User: What is the target, and where does the binder sit?

Expert: It is a bacterial acetaldehyde dehydrogenase, possibly just one domain. The binder, a 71-residue miniprotein, sets its first and third helices against a mostly helical surface.

User: Here is the target sequence: MGTELDLTLAATVPIVTAVARSGTVSYAEVVSSISSKSASPGTRAGIDEFIETAAAALQVDGGAQRAKAIMVLNSAEPPIMMRNTVYCLVDGGVDHQRIESDVLAMVERVRESVPGYRLKQRIQFETFSSQNPLHIPETGKFTGSRVSVLVEVTGAGATS

And the starting binder: MSKAFKIFHAIYKIGEKFAGKKDYKEFEKEAKKAYNKIKGEDDEDDDDEDSGISRTVFYAALLSAALLYFN

Predicted structure:
């Protein structure tokens, strides 16, 4: 569990900082998909610690106003590499091309130290306007952009 | 609070302190001091060799902070 948390932080916090250079990140969410075979079976407390620590890091160091982390254990055969999906809600008035450039530059920089770190898909953008806002139960209407970044990490299953 | 969180937070706070300054070597020196102190705070690692994961986290934090704060 500790190794997965370490890799998740290394893979995801820099992405949030790169997005935050262009605007206010009102919410960041990370979904970490980890092979059930490579993860040490933890107690629920170990999973809770992962969730709490990753969310805190995304806020405190990543710069998101609010953050959440979700862990998904997958049973894929053969085991697949750890995947992290980073979602950022960025308040309106931002340049998607600048965000894309900053995130790509950050991924390339972090790749120097994180084994197998790579972008798996083109960075995705979705715009929410005042005419078609995103409705968030906790905070109401959101206008701006959702940025979605999918990265893969060699992780605990380094040989796969 | 995990060791990785402490490392990331310490490195980013140091980077913020040096933001806008062209003194990358001093940033790196202070970052290494903080990393070594965090490694020594736990009774766990008395030998001189680091695990690959701790170094991975340190350099991820260092390199990302460098990009973030040294333009």

What does the site offer?

Expert: Nonpolar target residues, including A10, V13, P14 and M106, lie among charged ones such as D6, R21, D61 and R109. All structures and binding effects here are computed estimates, untested by experiment.

User: What happens with T56→I and S64→T?

Expert: This candidate ranks far worse than the start, our initial reference. Binder T56 originally meets target V114, and S64 meets target P14 and M106. The candidate has no reliable placement, so neither substitution can be singled out.

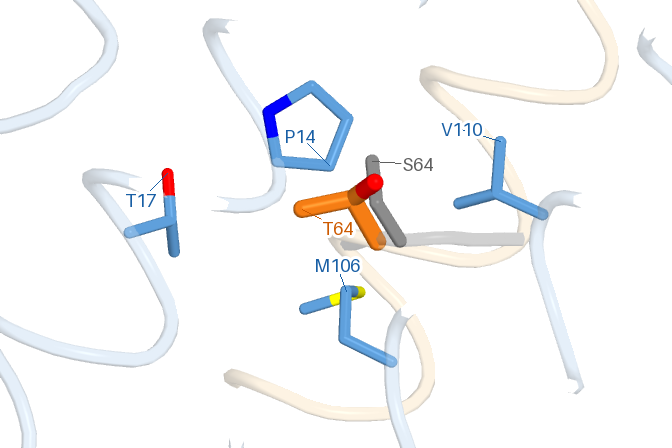
S64→T near target P14, T17, M106 and V110, with the old side chain gray, the new orange and target residues blue. Throughout, dashed lines are the polar contacts of just the one model drawn; only those that persist from model to model count as bonds in the text.

User: And A4→H with F8→E?

Expert: Predicted binding is much weaker. In the reference, binder A4 touches target D6, while F8 covers target L9, A10, V13 and P14. A charge may suit that nonpolar patch poorly, but the new arrangement is uncertain.

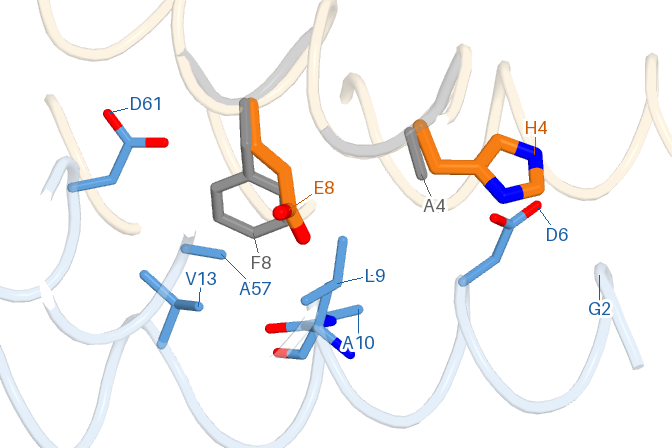
F8→E and A4→H, overlaid on the reference pose, near target D6, L9, A10 and V13.

User: What about F8→L with S64→T?

Expert: Computed binding goes down sharply. Leucine keeps binder position 8 nonpolar, yet no dependable complex emerges to show what becomes of the old contacts.

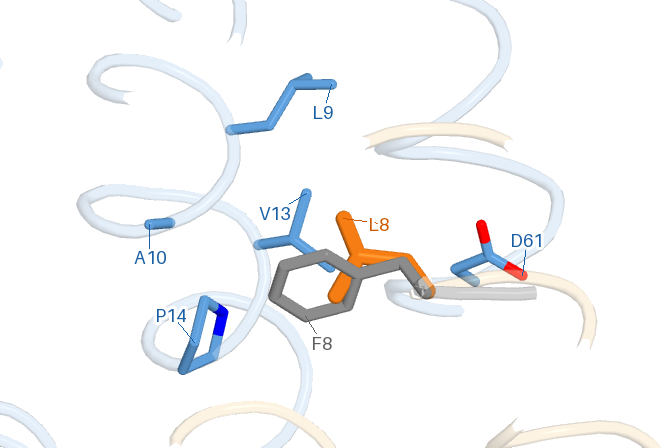
F8→L beside target L9, A10, V13 and P14.

User: And F18→M with S64→T?

Expert: It ranks far worse, with the placement again unresolved. Binder F18 has no lasting target contact, so suspicion falls on threonine's extra methyl near target P14 and M106, though F18→M could disturb the binder's fold.

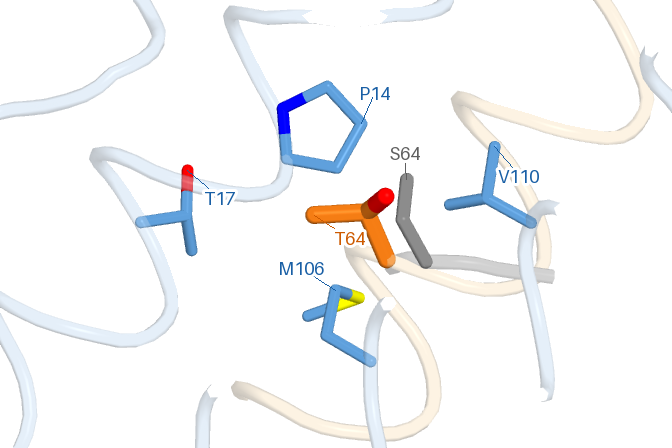
S64→T among target P14, T17, M106 and V110.

User: How do I53→A and L63→A fare?

Expert: Predicted binding is stronger, and this becomes the reference. The alanines keep their predecessors' partners: target T3 and D6 for position 53, target R109 for 63. Binder F5 gains target V60, while binder Y12 loses target V13 and binder A60 loses its backbone hydrogen bond to target S113. Less bulk may let the helix settle more comfortably.

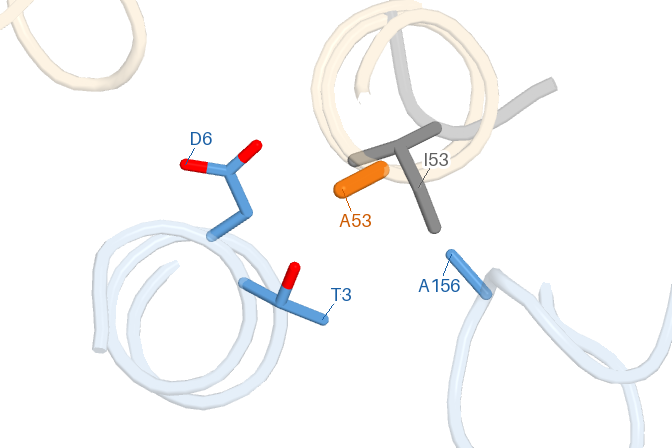
I53→A beside target T3, D6 and A156.

User: What does S64→R do?

Expert: The candidate ranks far worse. Serine fits against target P14 and M106, whereas arginine yields no trustworthy pose. That spot is probably too tight and nonpolar for a long, charged side chain.

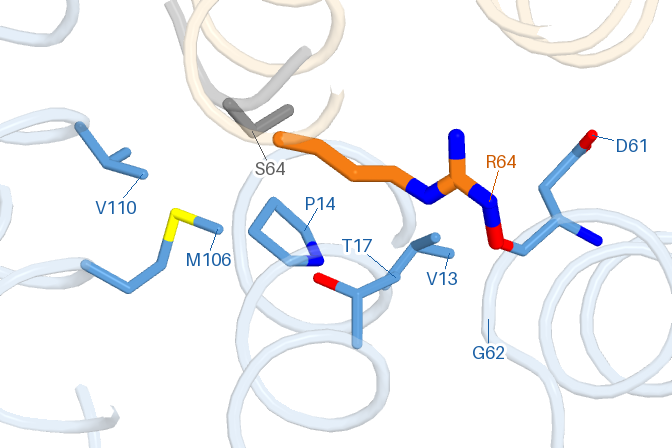
S64→R near target P14, T17, D61 and M106.

User: And F8→T with T56→I?

Expert: Computed binding goes up, and both substitutions enter the reference. Binder position 8 trades target L9, V13 and P14 for D61. Position 56, previously against target V114, also reaches L7 and P115, nonpolar neighbors that plausibly suit isoleucine. Binder A4, Y12 and V57 gain target L5, V13 and A10 respectively, while binder F5 loses target V60. The credit belongs to the pair.

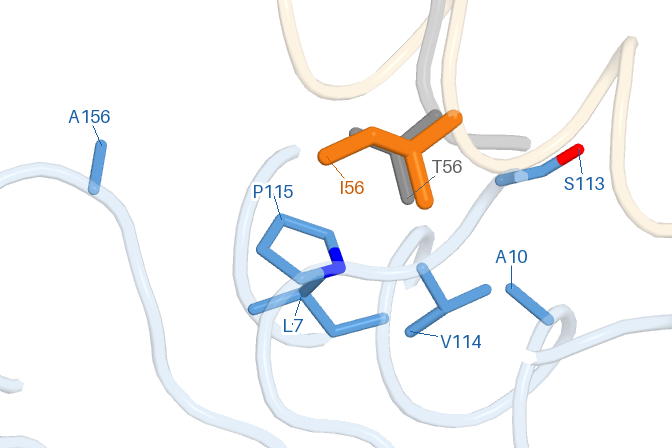
T56→I near target L7, V114 and P115.

User: What about L67→F?

Expert: It ranks better and is carried forward. Leucine rests against target M106; phenylalanine also reaches target R21, A105 and R109. The broad ring likely fills more of this surface, where methionine and arginine make good aromatic partners.

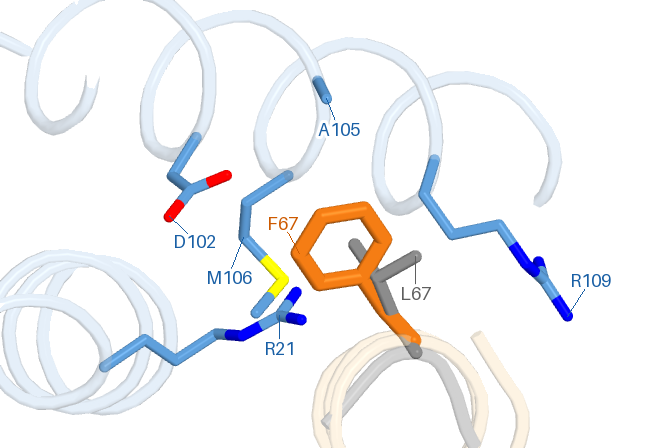
L67→F among target R21, A105, M106 and R109.

User: And F67→L with N71→D?

Expert: Predicted binding is weaker. Leucine keeps target M106 and R109 but gives up R21 and A105. Binder N71 only grazes target R21, and aspartate forms no lasting contact despite its complementary charge. Losing the ring is the likelier cause, given the previous candidate.

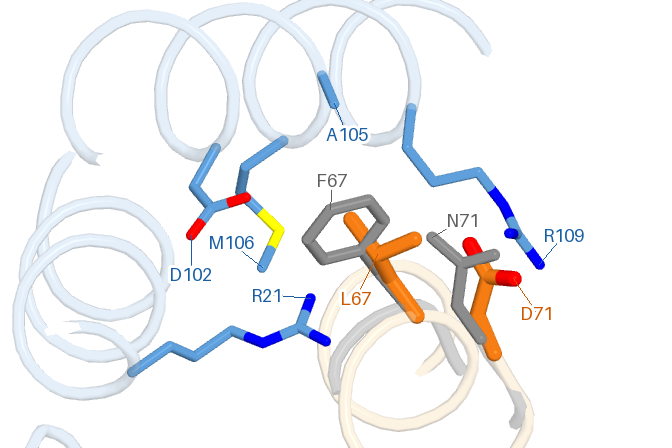
F67→L and N71→D near target R21, A105, M106 and R109.

User: What comes of A66→S?

Expert: Computed binding goes down. Both residues just brush target R109, so the contacts offer no explanation. Serine's lower helix propensity might matter.

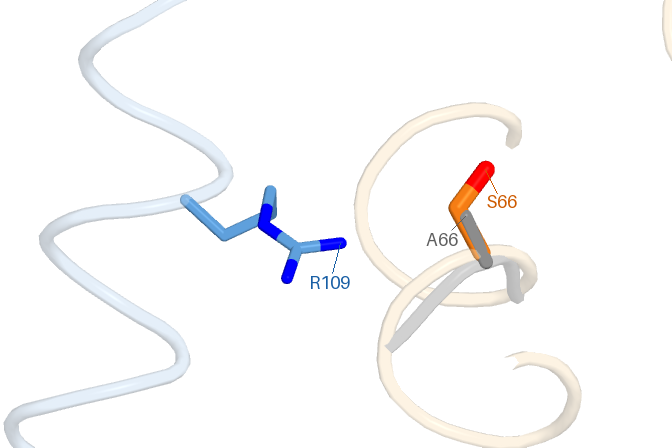
A66→S beside target R109.

User: How about Y12→F with G40→K?

Expert: That pair ranks far worse. Without its hydroxyl, binder position 12 keeps target V13 and D61 but loses T17. Position 40 stays off the interface. Binder F67 gains target A18 and D102, but binder A4 loses target L5, and V57 loses target L9 and A10, suggesting the binder shifts.

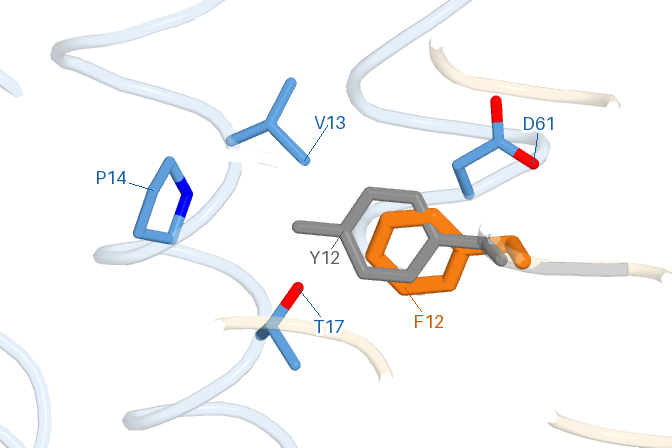
Y12→F near target V13, T17 and D61.

User: And A53→I?

Expert: Predicted binding is much weaker. Isoleucine still touches target T3 and D6, yet binder A4 parts from target L5, and V57 from target L9 and A10. The branched side chain may prop the helix away, which fits the earlier gain involving alanine here.

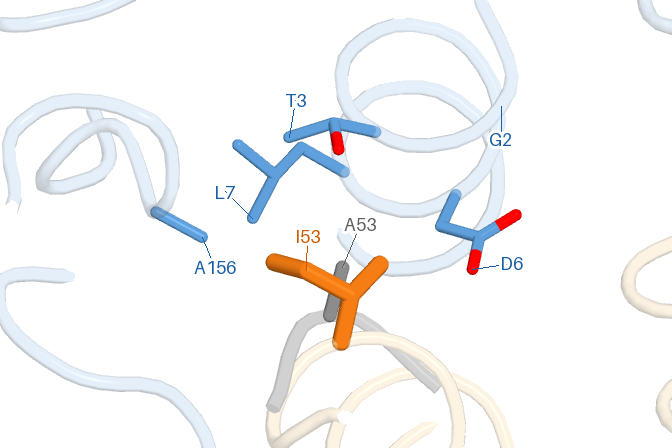
A53→I beside target T3, D6 and L7.

User: What about Y12→F with S64→T?

Expert: It ranks worse. Binder F12 retains tyrosine's partners, target V13, T17 and D61, while T64 adds target T17 to P14 and M106. Binder A4 and V57 again lose target L5, L9 and A10. Threonine can evidently fit in this background, and either substitution could be responsible.

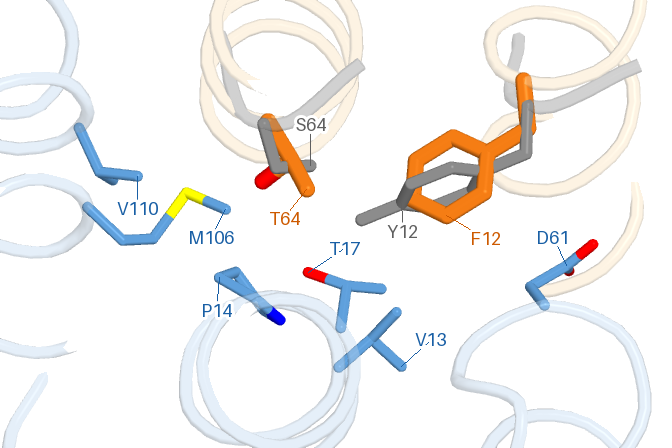
Y12→F and S64→T near target P14, T17, D61 and M106.

User: And Y59→N?

Expert: Computed binding is essentially unchanged, so the reference stays. Asparagine keeps tyrosine's contact with target S113 and adds a hydrogen bond to its backbone, perhaps offsetting the lost ring.

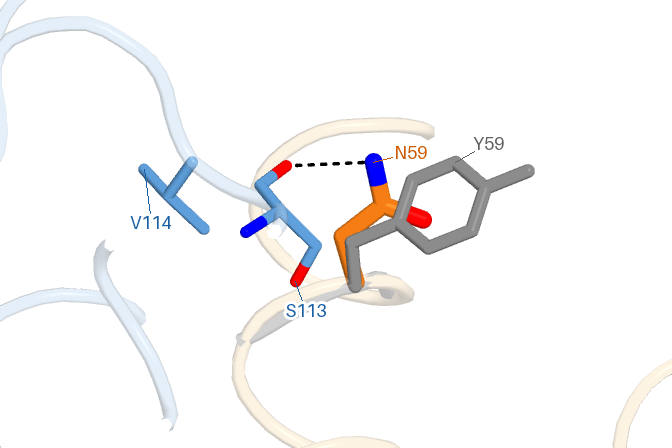
Y59→N beside target S113 and V114.

User: What do G52→A and L68→K do?

Expert: Predicted binding falls steeply. Binder position 52 moves from skimming target T159 to touching A158. Leucine at 68 meets target T17, R21 and M106, but lysine keeps only T17, possibly repelled by the arginine. Binder Y12 gains a hydrogen bond to target T17, and F67 gains target A18 and D102, while V57 loses target L9 and A10. Neither substitution is tested alone.

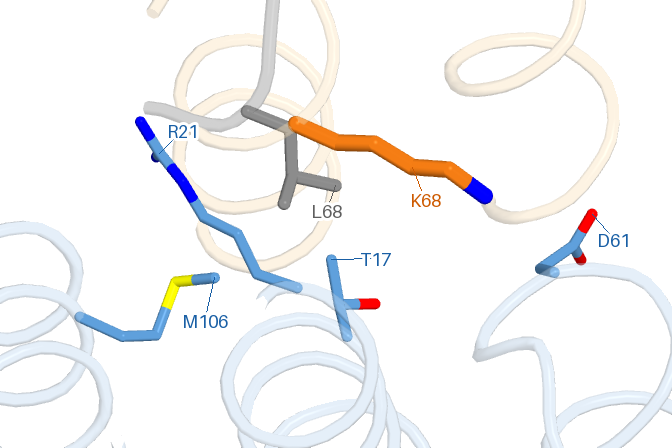
L68→K near target T17, R21 and M106.

User: And A60→W with A66→E?

Expert: The candidate ranks far worse. In the reference, binder A60 sits against target A10, and A66 lightly touches target R109. Tryptophan may be too large for that close approach, but without a credible pose the cause is uncertain.

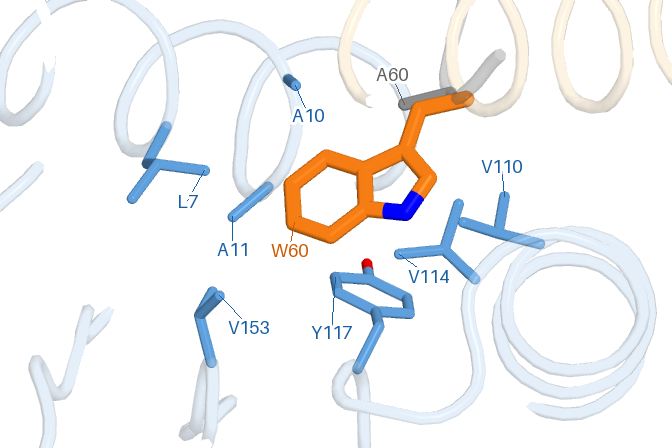
A60→W among target L7, A10, V110 and V114.

User: Which design is best overall?

Expert: The reference carrying F8→T, I53→A, T56→I, L63→A and L67→F. It ranks far better than the start, with a confidently predicted interface.

Its sequence: MSKAFKITHAIYKIGEKFAGKKDYKEFEKEAKKAYNKIKGEDDEDDDDEDSGASRIVFYAALASAAFLYFN

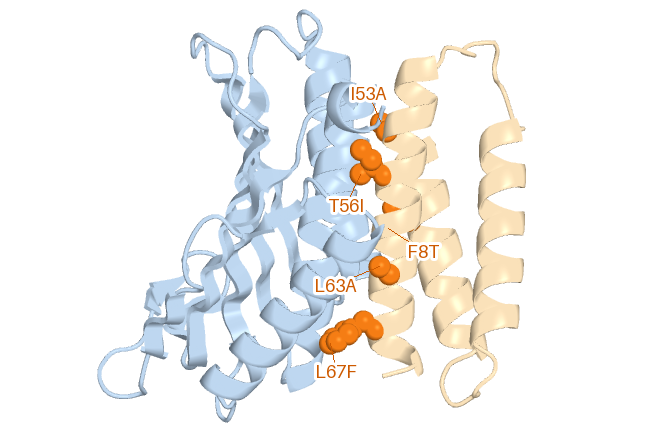
The final complex, target pale blue and binder pale orange, with side chains that differ from the start as orange spheres.

User: So what does this target want from a binder?

Expert: The predictions favor small residues along the binder's third helix: alanine at 53 against target T3 and D6, alanine at 60 and 63 against target A10 and R109, and serine at 64 against target P14 and M106. Around them, they favor nonpolar side chains: I56 by target L7, V57 by target L9 and A10, and F67 and L68 by target R21 and M106.

On the first helix, binder F5 covers target T53, A56, A57 and V60, while binder T8, H9 and Y12 gather at target D61, with H9 hydrogen-bonding to it. Binder position 59 accepts tyrosine or asparagine.

The clearest things to avoid are isoleucine at 53, arginine at 64, serine at 66 and losing the ring at 67. Glutamate at 8, phenylalanine at 12, tryptophan at 60, threonine at 64 and lysine at 68 also look unfavorable, though that evidence comes only from paired substitutions.